The binder was a nanobody, a single-domain antibody of 126 residues, and the target was the actinomycete protein listed as acetyl-CoA carboxylase, biotin carboxylase subunit/minimal PKS acyl carrier protein, possibly one domain of it. Residues were numbered sequentially along each chain as shown.

Target sequence: MRFTIDDLMQLLVSKVGLPSDMRTQDPGKTFGDLGLDSLAFLQLQSELQEAYGFELPDDRPLAFSVGDMTAAINERLSRDEEPAA

Starting binder sequence: EVQLVESGGGLVQPGGSLRLSCAASGRLRGIAALAWFRQAPGQEREFVAGIDRLTDFTLYADSVRGRFTNSRDNSKNTLYLQMNSLRAEDTAVYYCAASSRPLLRGPIGPSQVDYWGQGTLVTVSS

Folding the sequences together gives this model.
Amino acid sequence: MRFTIDDLMQLLVSKVGLPSDMRTQDPGKTFGDLGLDSLAFLQLQSELQEAYGFELPDDRPLAFSVGDMTAAINERLSRDEEPAA
Amino acid sequence: EVQLVESGGGLVQPGGSLRLSCAASGRLRGIAALAWFRQAPGQEREFVAGIDRLTDFTLYADSVRGRFTNSRDNSKNTLYLQMNSLRAEDTAVYYCAASSRPLLRGPIGPSQVDYWGQGTLVTVSS
């Protein structure tokens, strides 16, 4: 199973403050296009770090497309390494 | 360190219901999933149900789908397992489990669990 744009939209609505009517399936929409600000991006990072233990790139957070965010999350999930110390 | 404390086990007749609780505490950072496992006598621990901590996606073993419901209390960091239509084969020690493996990648095996609770016994007997 993979992290989807729908998963991202639900996460943004439930934990980051996206209004439910701003949900999109358009992978080209950016975080800023959704009306979210840099504080919302920090909240997203906090949720990802708290649950999955990683962060997204943050050099231009409002220009980050939902498609690229979803892909970045999936790429990090595919890096599941066996516990090795 | 993560600590998991289960409660709610007991004796119940076939067809009855029980609600298990798991209080999770400690450093939950990086714990992607909370789950219930069970172990019947002479058997290995088996995945029963889980919740992904990021997405709230839930996954159930086929044997309990439709009868058990997993949920969370966001304000108390507590995981619940509502067990309905209980059968004799549901008799087991039920364990709360925490894993860094995201549930979106499928069911969690026992070797992928980072922290276990001490277990609560559920006995389904007429």

The structures and the binding outcomes below were all computed, and none was measured.

The modelled site combined the target's flexible start (M1, R2, F3) with helical surfaces carrying D7, L11 and K15, then E47 to Y52, then L77 and E81. It was therefore a greasy surface edged with charge. In the starting binder, CDR1 lay along target E50 and A51, with R29 against E50 and the backbones of G30 and A32 hydrogen-bonded to those two residues. In CDR2, R53 formed a salt bridge with E50, L54 sat among L11, E47, L48, A51 and Y52, and F57 touched M1. In CDR3, P102 met Y52 and L77, while L104 met M1 and F3.

Each variant was compared with the template, the best design so far. A variant replaced the template only if it was predicted to bind better.

### I31Y

The I31Y replacement in CDR1 was examined first, and predicted binding to the target was diminished by it. I31 had made only light contact with target E50 and A51. With tyrosine, a larger and more polar residue, no reliable placement of the binder emerged. The old contacts were too slight to explain the loss. The starting design remained the template.

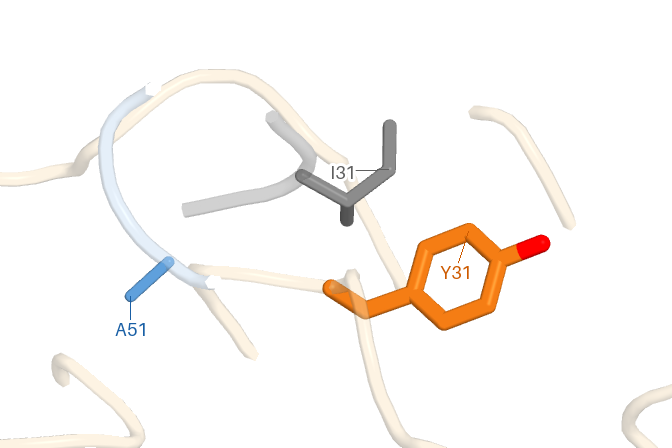
Close-up of I31Y near target A51, with the old side chain gray, the new one orange and the target blue. The close-ups each come from a single predicted structure, whose polar contacts are dashed; the description keeps to bonds found in a majority of the models.

### R29P

R29P, also in CDR1, was expected to lower affinity for the target. R29 had lain against target E50, and P29 only grazed it. A32 lost its backbone hydrogen bond to A51 and its contact with Y52, and R53 lost its backbone bond to K15. T55 gained contact with D7. Proline's lack of a long, positively charged side chain to set beside acidic E50 probably contributed. The template stood.

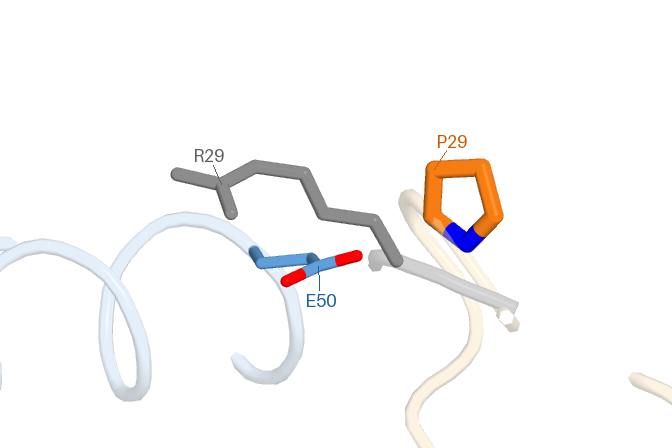
Close-up of R29P near target E50, with the old binder laid onto the new pose.

### R29L and R101K

R29L was paired with R101K in CDR3, and the pair left the binder's predicted hold on the target much looser than the template's. R29 had rested on target E50, while R101 had only brushed D80. Neither new residue could be placed with confidence. Leucine removed the positive charge facing E50, a likely part of the problem, but the pair did not separate the two effects. The template was kept.

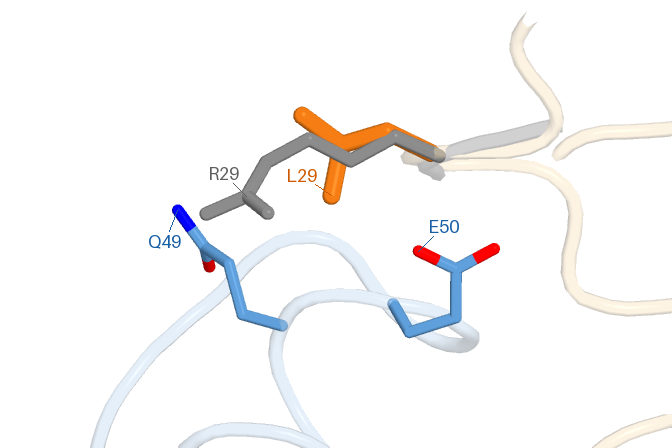
Close-up of R29L near target Q49 and E50, with the variant laid onto the earlier design's pose.

### G30E

Relative to the template, G30E made the predicted interaction with the target much weaker. G30 had no side chain and joined target E50 through a backbone-to-backbone hydrogen bond. The variant gave no dependable pose in which to look for that bond. Glutamate would have put a bulky negative group near the negative E50, so repulsion was a reasonable inference. The replacement was not carried forward.

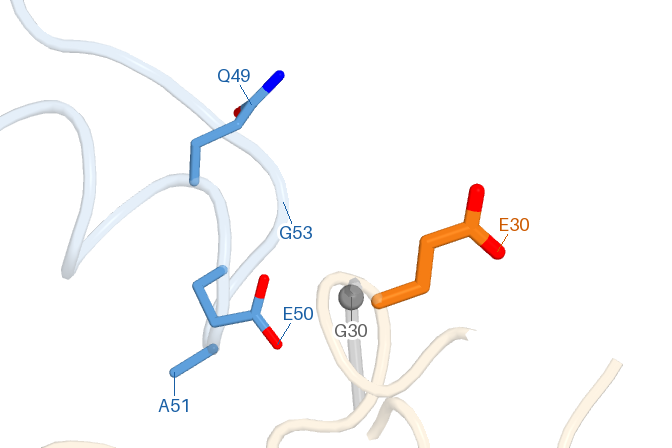
Close-up of G30E near target Q49, E50, A51 and G53, with the variant laid onto the earlier design's pose.

### G30T and P102V

For G30T combined with P102V in CDR3, the predicted binding verdict was strongly unfavorable. G30 had supplied the backbone bond to target E50, and P102 had sat against Y52 and L77. The modelled complex was too uncertain to show what became of either contact. Threonine's added bulk at position 30 may have interfered, but the pairing left the share of each replacement unknown. The template did not change.

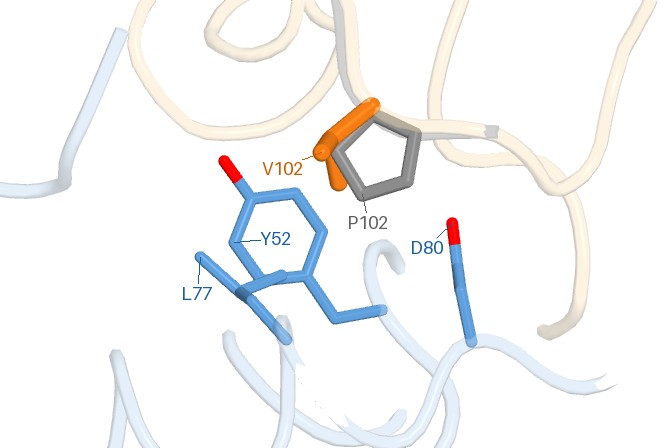
Close-up of P102V near target Y52, L77 and D80, with the variant laid onto the earlier design's pose.

### R29V and R53L

This variant, R29V with R53L in CDR2, was probably a much worse binder by prediction. Both arginines had faced target E50: R29 lay against it, and R53 formed a salt bridge with it and a side-chain hydrogen bond to its backbone. R53's own backbone also bonded to K15. No trustworthy interface formed with the two aliphatic residues. Losing both positive charges beside E50 was a plausible cause, though not one that could be divided between them. The template remained in place.

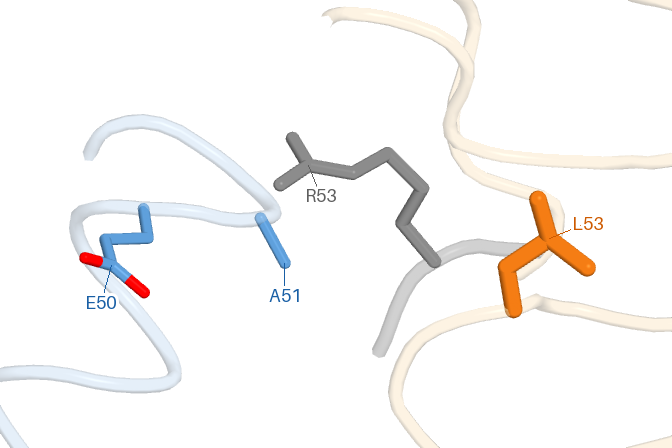
Close-up of R53L near target E50 and A51.

### L28K and R29H

L28K and R29H were examined together, and predicted binding to the target was diminished by them. K28 touched target E50 as lightly as L28 had, while H29 moved from E50 to neighbouring Q49. The backbone hydrogen bonds from R53 and L54 to K15 disappeared, as did L104's contact with M1. Histidine is shorter than arginine and less reliably charged, which may have weakened the pairing with E50. The earlier template was retained.

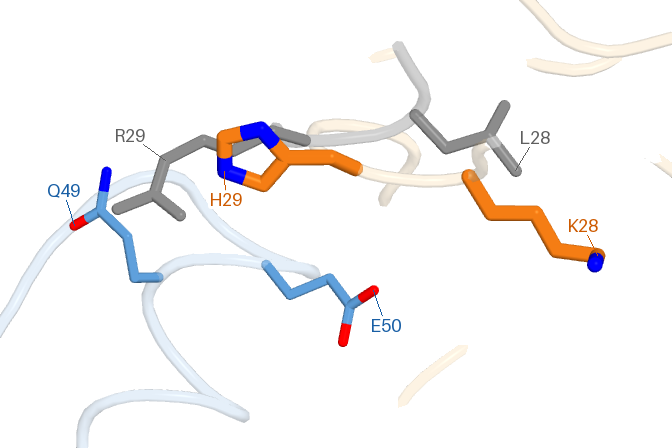
Close-up of R29H and L28K near target Q49 and E50.

### T55W

T55W in CDR2 was expected to lower affinity for the target by a large margin. T55 was a small residue resting on target F3. Tryptophan offered a broad aromatic surface, yet the binder could not be placed confidently around it. The likeliest reading was that this part of the interface had little room for so large a side chain. T55 stayed in the template.

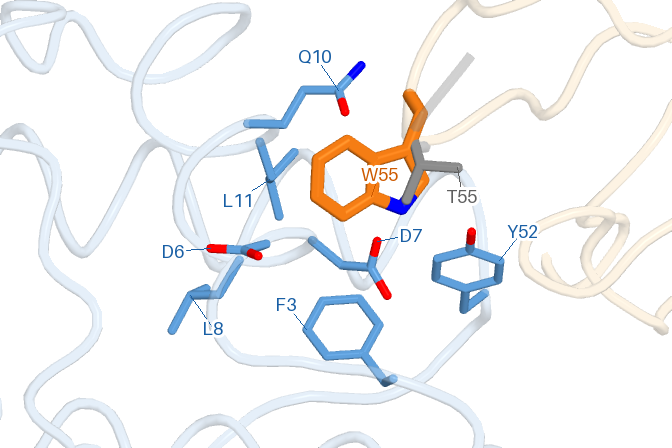
Close-up of T55W near target F3, D6, D7, L8, Q10, L11 and Y52.

### A32N and L104F

Together, A32N in CDR1 and L104F in CDR3 left the predicted hold on the target looser than the template's. F104 reached more of the target than L104 had, touching R2, F3, D7, Y52 and L77. N32 bonded to the backbone of A51 through its side chain, in place of the former backbone-to-backbone bond. The whole pose shifted, however, costing G30's bond to E50 and R53's salt bridge with it. Those losses may have outweighed the wider aromatic contact. Neither replacement was adopted.

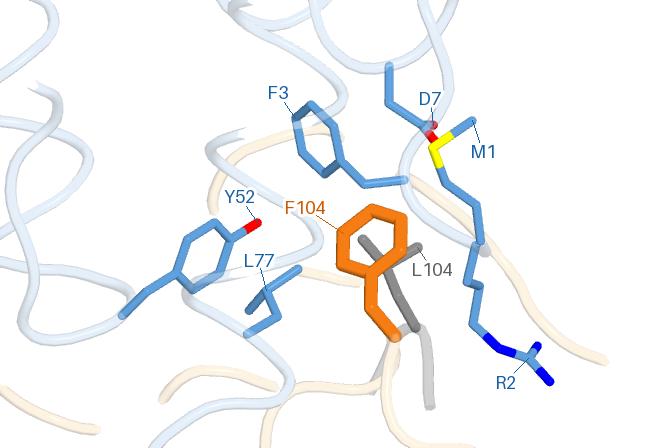
Close-up of L104F near target M1, R2, F3, D7, Y52 and L77.

### A32W

Relative to the template, A32W made the predicted interaction with the target much weaker. A32 had fitted against target Y52 while its backbone bonded to A51. With tryptophan there, the model gave no clear account of the interface. The much larger side chain probably could not fit where a methyl group had been. The template kept its alanine.

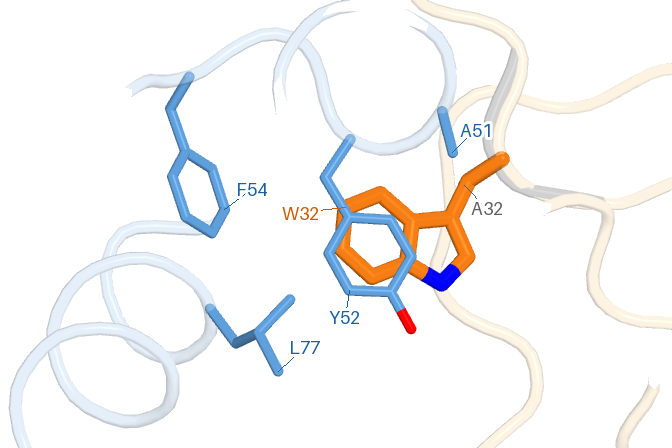
Close-up of A32W near target A51, Y52, F54 and L77, with the variant laid onto the earlier design's pose.

### L54I

For L54I, the predicted binding verdict was strongly unfavorable. L54 had touched target L11, E47, L48, A51 and Y52, and its backbone had bonded to K15. Isoleucine is equally greasy and the same size, but no convincing pose was recovered. Its different branching may have suited the surroundings less well, making shape a likelier explanation than polarity. L54 was retained.

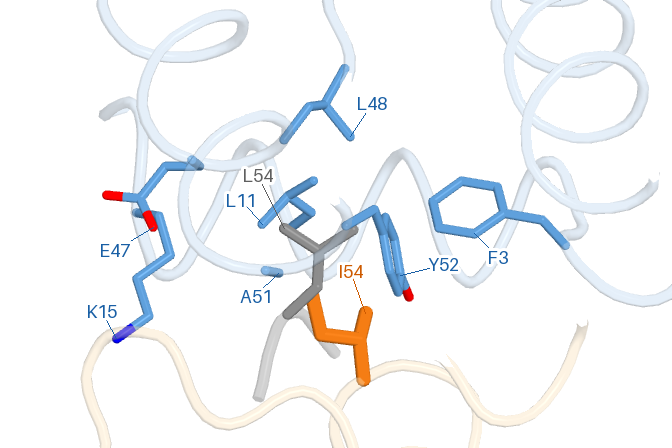
Close-up of L54I near target F3, L11, K15, E47, L48, A51 and Y52.

### F57K

The F57K variant was probably a better binder by prediction. F57 had touched only target M1. K57 kept that contact, formed a salt bridge with D7 and added a side-chain hydrogen bond to the backbone of R2. T55 also met D7, and L59 met M1. The backbone bonds from R53 and L54 to K15 were lost. Pairing a positive lysine with the negative D7 was the most direct explanation for the gain. F57K became part of the template.

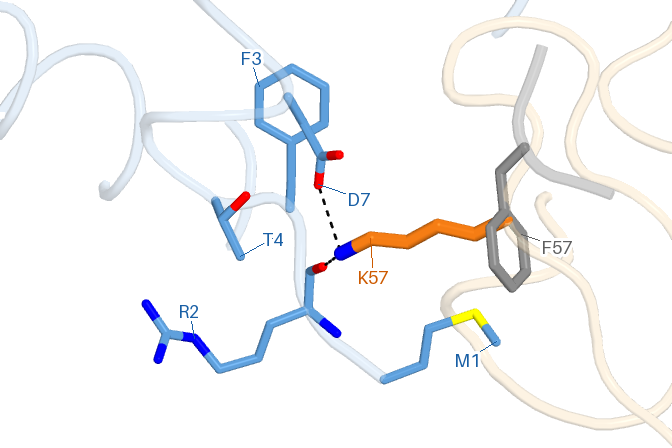
Close-up of F57K near target M1, R2, F3, T4 and D7.

### R29N and A32I

R29N and A32I were examined together on the F57K template, and predicted binding to the target was greatly diminished by them. R29 had rested on target E50, and A32 had bonded to A51 and touched Y52. The replacements left the binding pose unresolved. Asparagine lacks arginine's charge and reach, which may have mattered, but isoleucine's extra bulk was an equally possible cause. The F57K template was kept.

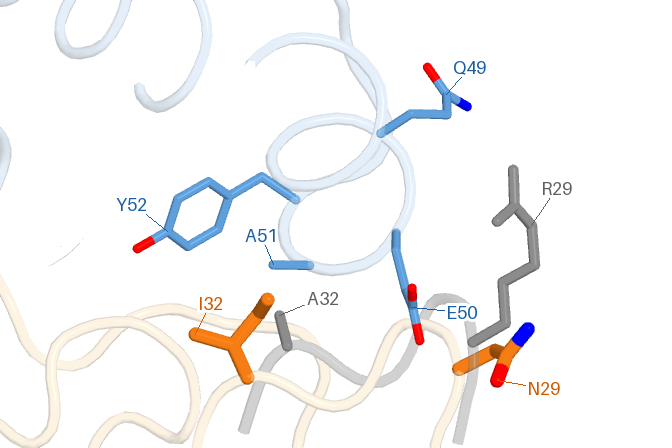
Close-up of A32I and R29N near target Q49, E50, A51 and Y52.

### I31Y and R101I

I31Y returned, now with R101I in CDR3, and the pair was expected to raise affinity for the target. Y31 only skimmed target A51, and I101 only skimmed E81. Elsewhere, R29 met Q49, R53 recovered its backbone bond to K15, and L54 reached F3. T55 lost F3, L59 lost M1, and K57 lost its bond to R2's backbone. These mixed changes did not clearly explain the gain. I31Y alone had been unfavorable on the starting design, so the benefit could have depended on R101I, on K57 or on both. The two replacements joined F57K in the template.

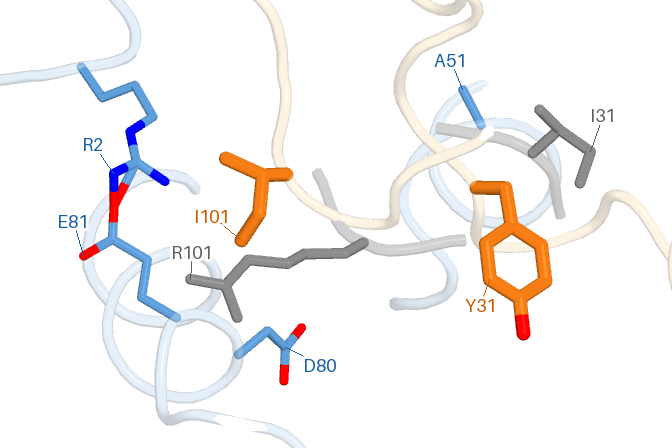
Close-up of I31Y and R101I near target R2, A51, D80 and E81.

### G109S

G109S in CDR3 left the binder's predicted hold on the target looser than the template's. Neither G109 nor S109 had a steady target contact, so any effect was indirect. The backbone bonds from R53 and L54 to target K15 vanished, and L54 lost L48, while T55 regained F3. Glycine's greater backbone freedom may have helped the loop keep its shape. G109 stayed.

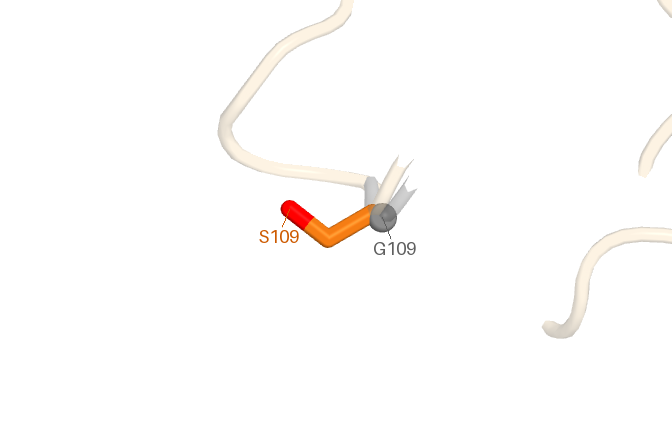
Close-up of G109S, with the old binder laid onto the new pose and no target residue near enough to be drawn.

### L54V and P102F

Relative to the template, L54V with P102F made the predicted interaction with the target much weaker. V54 kept only L11 and Y52 of L54's contacts, losing F3, E47, L48, A51 and the backbone bond to K15. F102 still met Y52 and L77. D56 lost its salt bridge with K15, although R105 gained one with D80. Valine's smaller side chain plausibly accounted for some of the lost contact, but the pair could not assign the outcome. The template was unchanged.

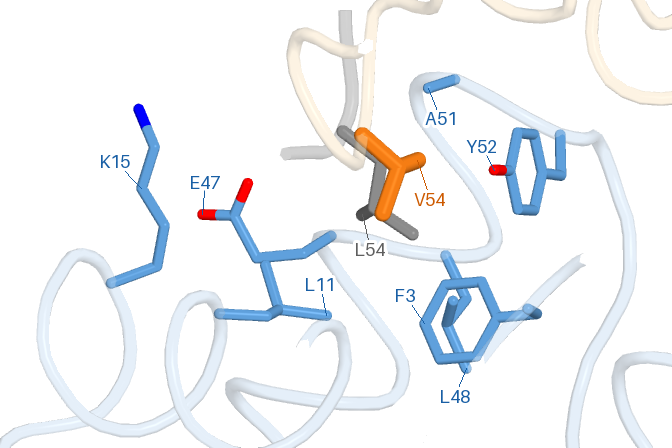
Close-up of L54V near target F3, L11, K15, E47, L48, A51 and Y52.

### L104M

For L104M, the predicted binding verdict was unfavorable. L104 had rested on target F3, whereas M104 turned to M1 and L77. T55 regained F3, but L54 lost L48, and the backbone bonds from R53 and L54 to K15 disappeared. Methionine is greasy but more flexible than leucine, which may have made it a less settled partner. L104 was kept.

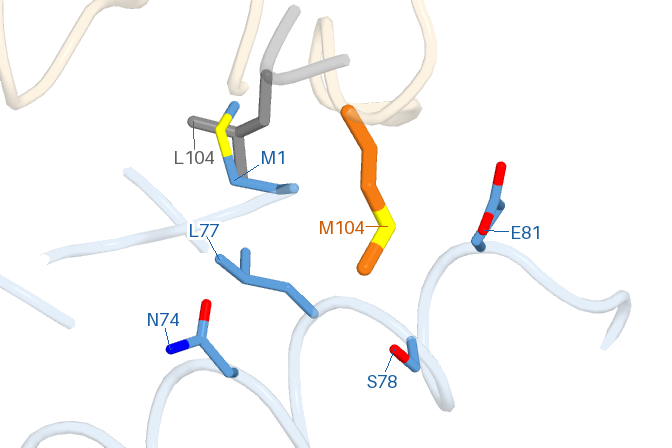
Close-up of L104M near target M1, N74, L77, S78 and E81, with the old binder laid onto the new pose.

### The final design

The best design carried F57K, I31Y and R101I, and was predicted to bind far better than the starting binder. Confidence in its modelled interface was moderate.

Final binder sequence: EVQLVESGGGLVQPGGSLRLSCAASGRLRGYAALAWFRQAPGQEREFVAGIDRLTDKTLYADSVRGRFTNSRDNSKNTLYLQMNSLRAEDTAVYYCAASSIPLLRGPIGPSQVDYWGQGTLVTVSS

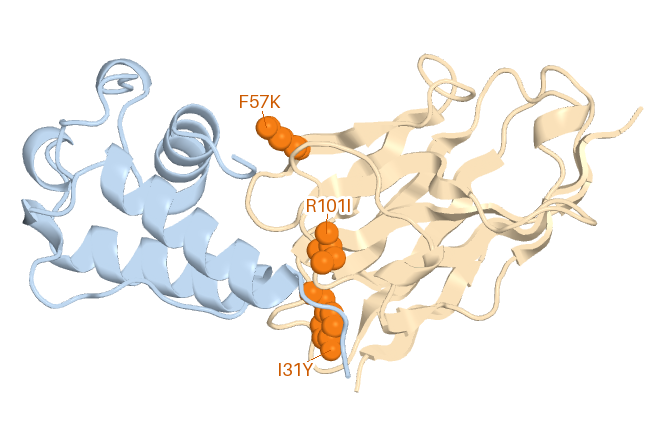
The whole final complex, with the target pale blue, the binder pale orange and the side chains that differ from the start shown as orange spheres.

### What this target wants from a binder

The predictions favored positive charge opposite the target's acidic residues. Lysine at 57, facing D7, was the clearest single gain. Arginine at 29, near Q49 and E50, was better than every replacement tried, although only proline was tested there alone. R53 also appeared valuable for its salt bridge with E50, but it was changed only alongside R29.

Close to the E50 and A51 backbone, the predictions favored small residues: glycine at 30 and alanine at 32. Glutamate at 30 and tryptophan at 32 were each strongly unfavorable alone. Threonine at 55 was likewise preferred to tryptophan.

The greasy centre favored leucine at 54, where even isoleucine was a large step down. Leucine at 104 was preferred to methionine, and phenylalanine did not help there when paired with A32N. Proline at 102 seemed worth keeping, though its replacements were never tested alone. G109 mattered without touching the target.

Tyrosine at 31 and isoleucine at 101 were favored together on the lysine-57 background, with their separate contributions unresolved. Overall, the predictions advised against bulk beside the E50 and A51 backbone, negative charge near E50, and reshaping the leucine at 54.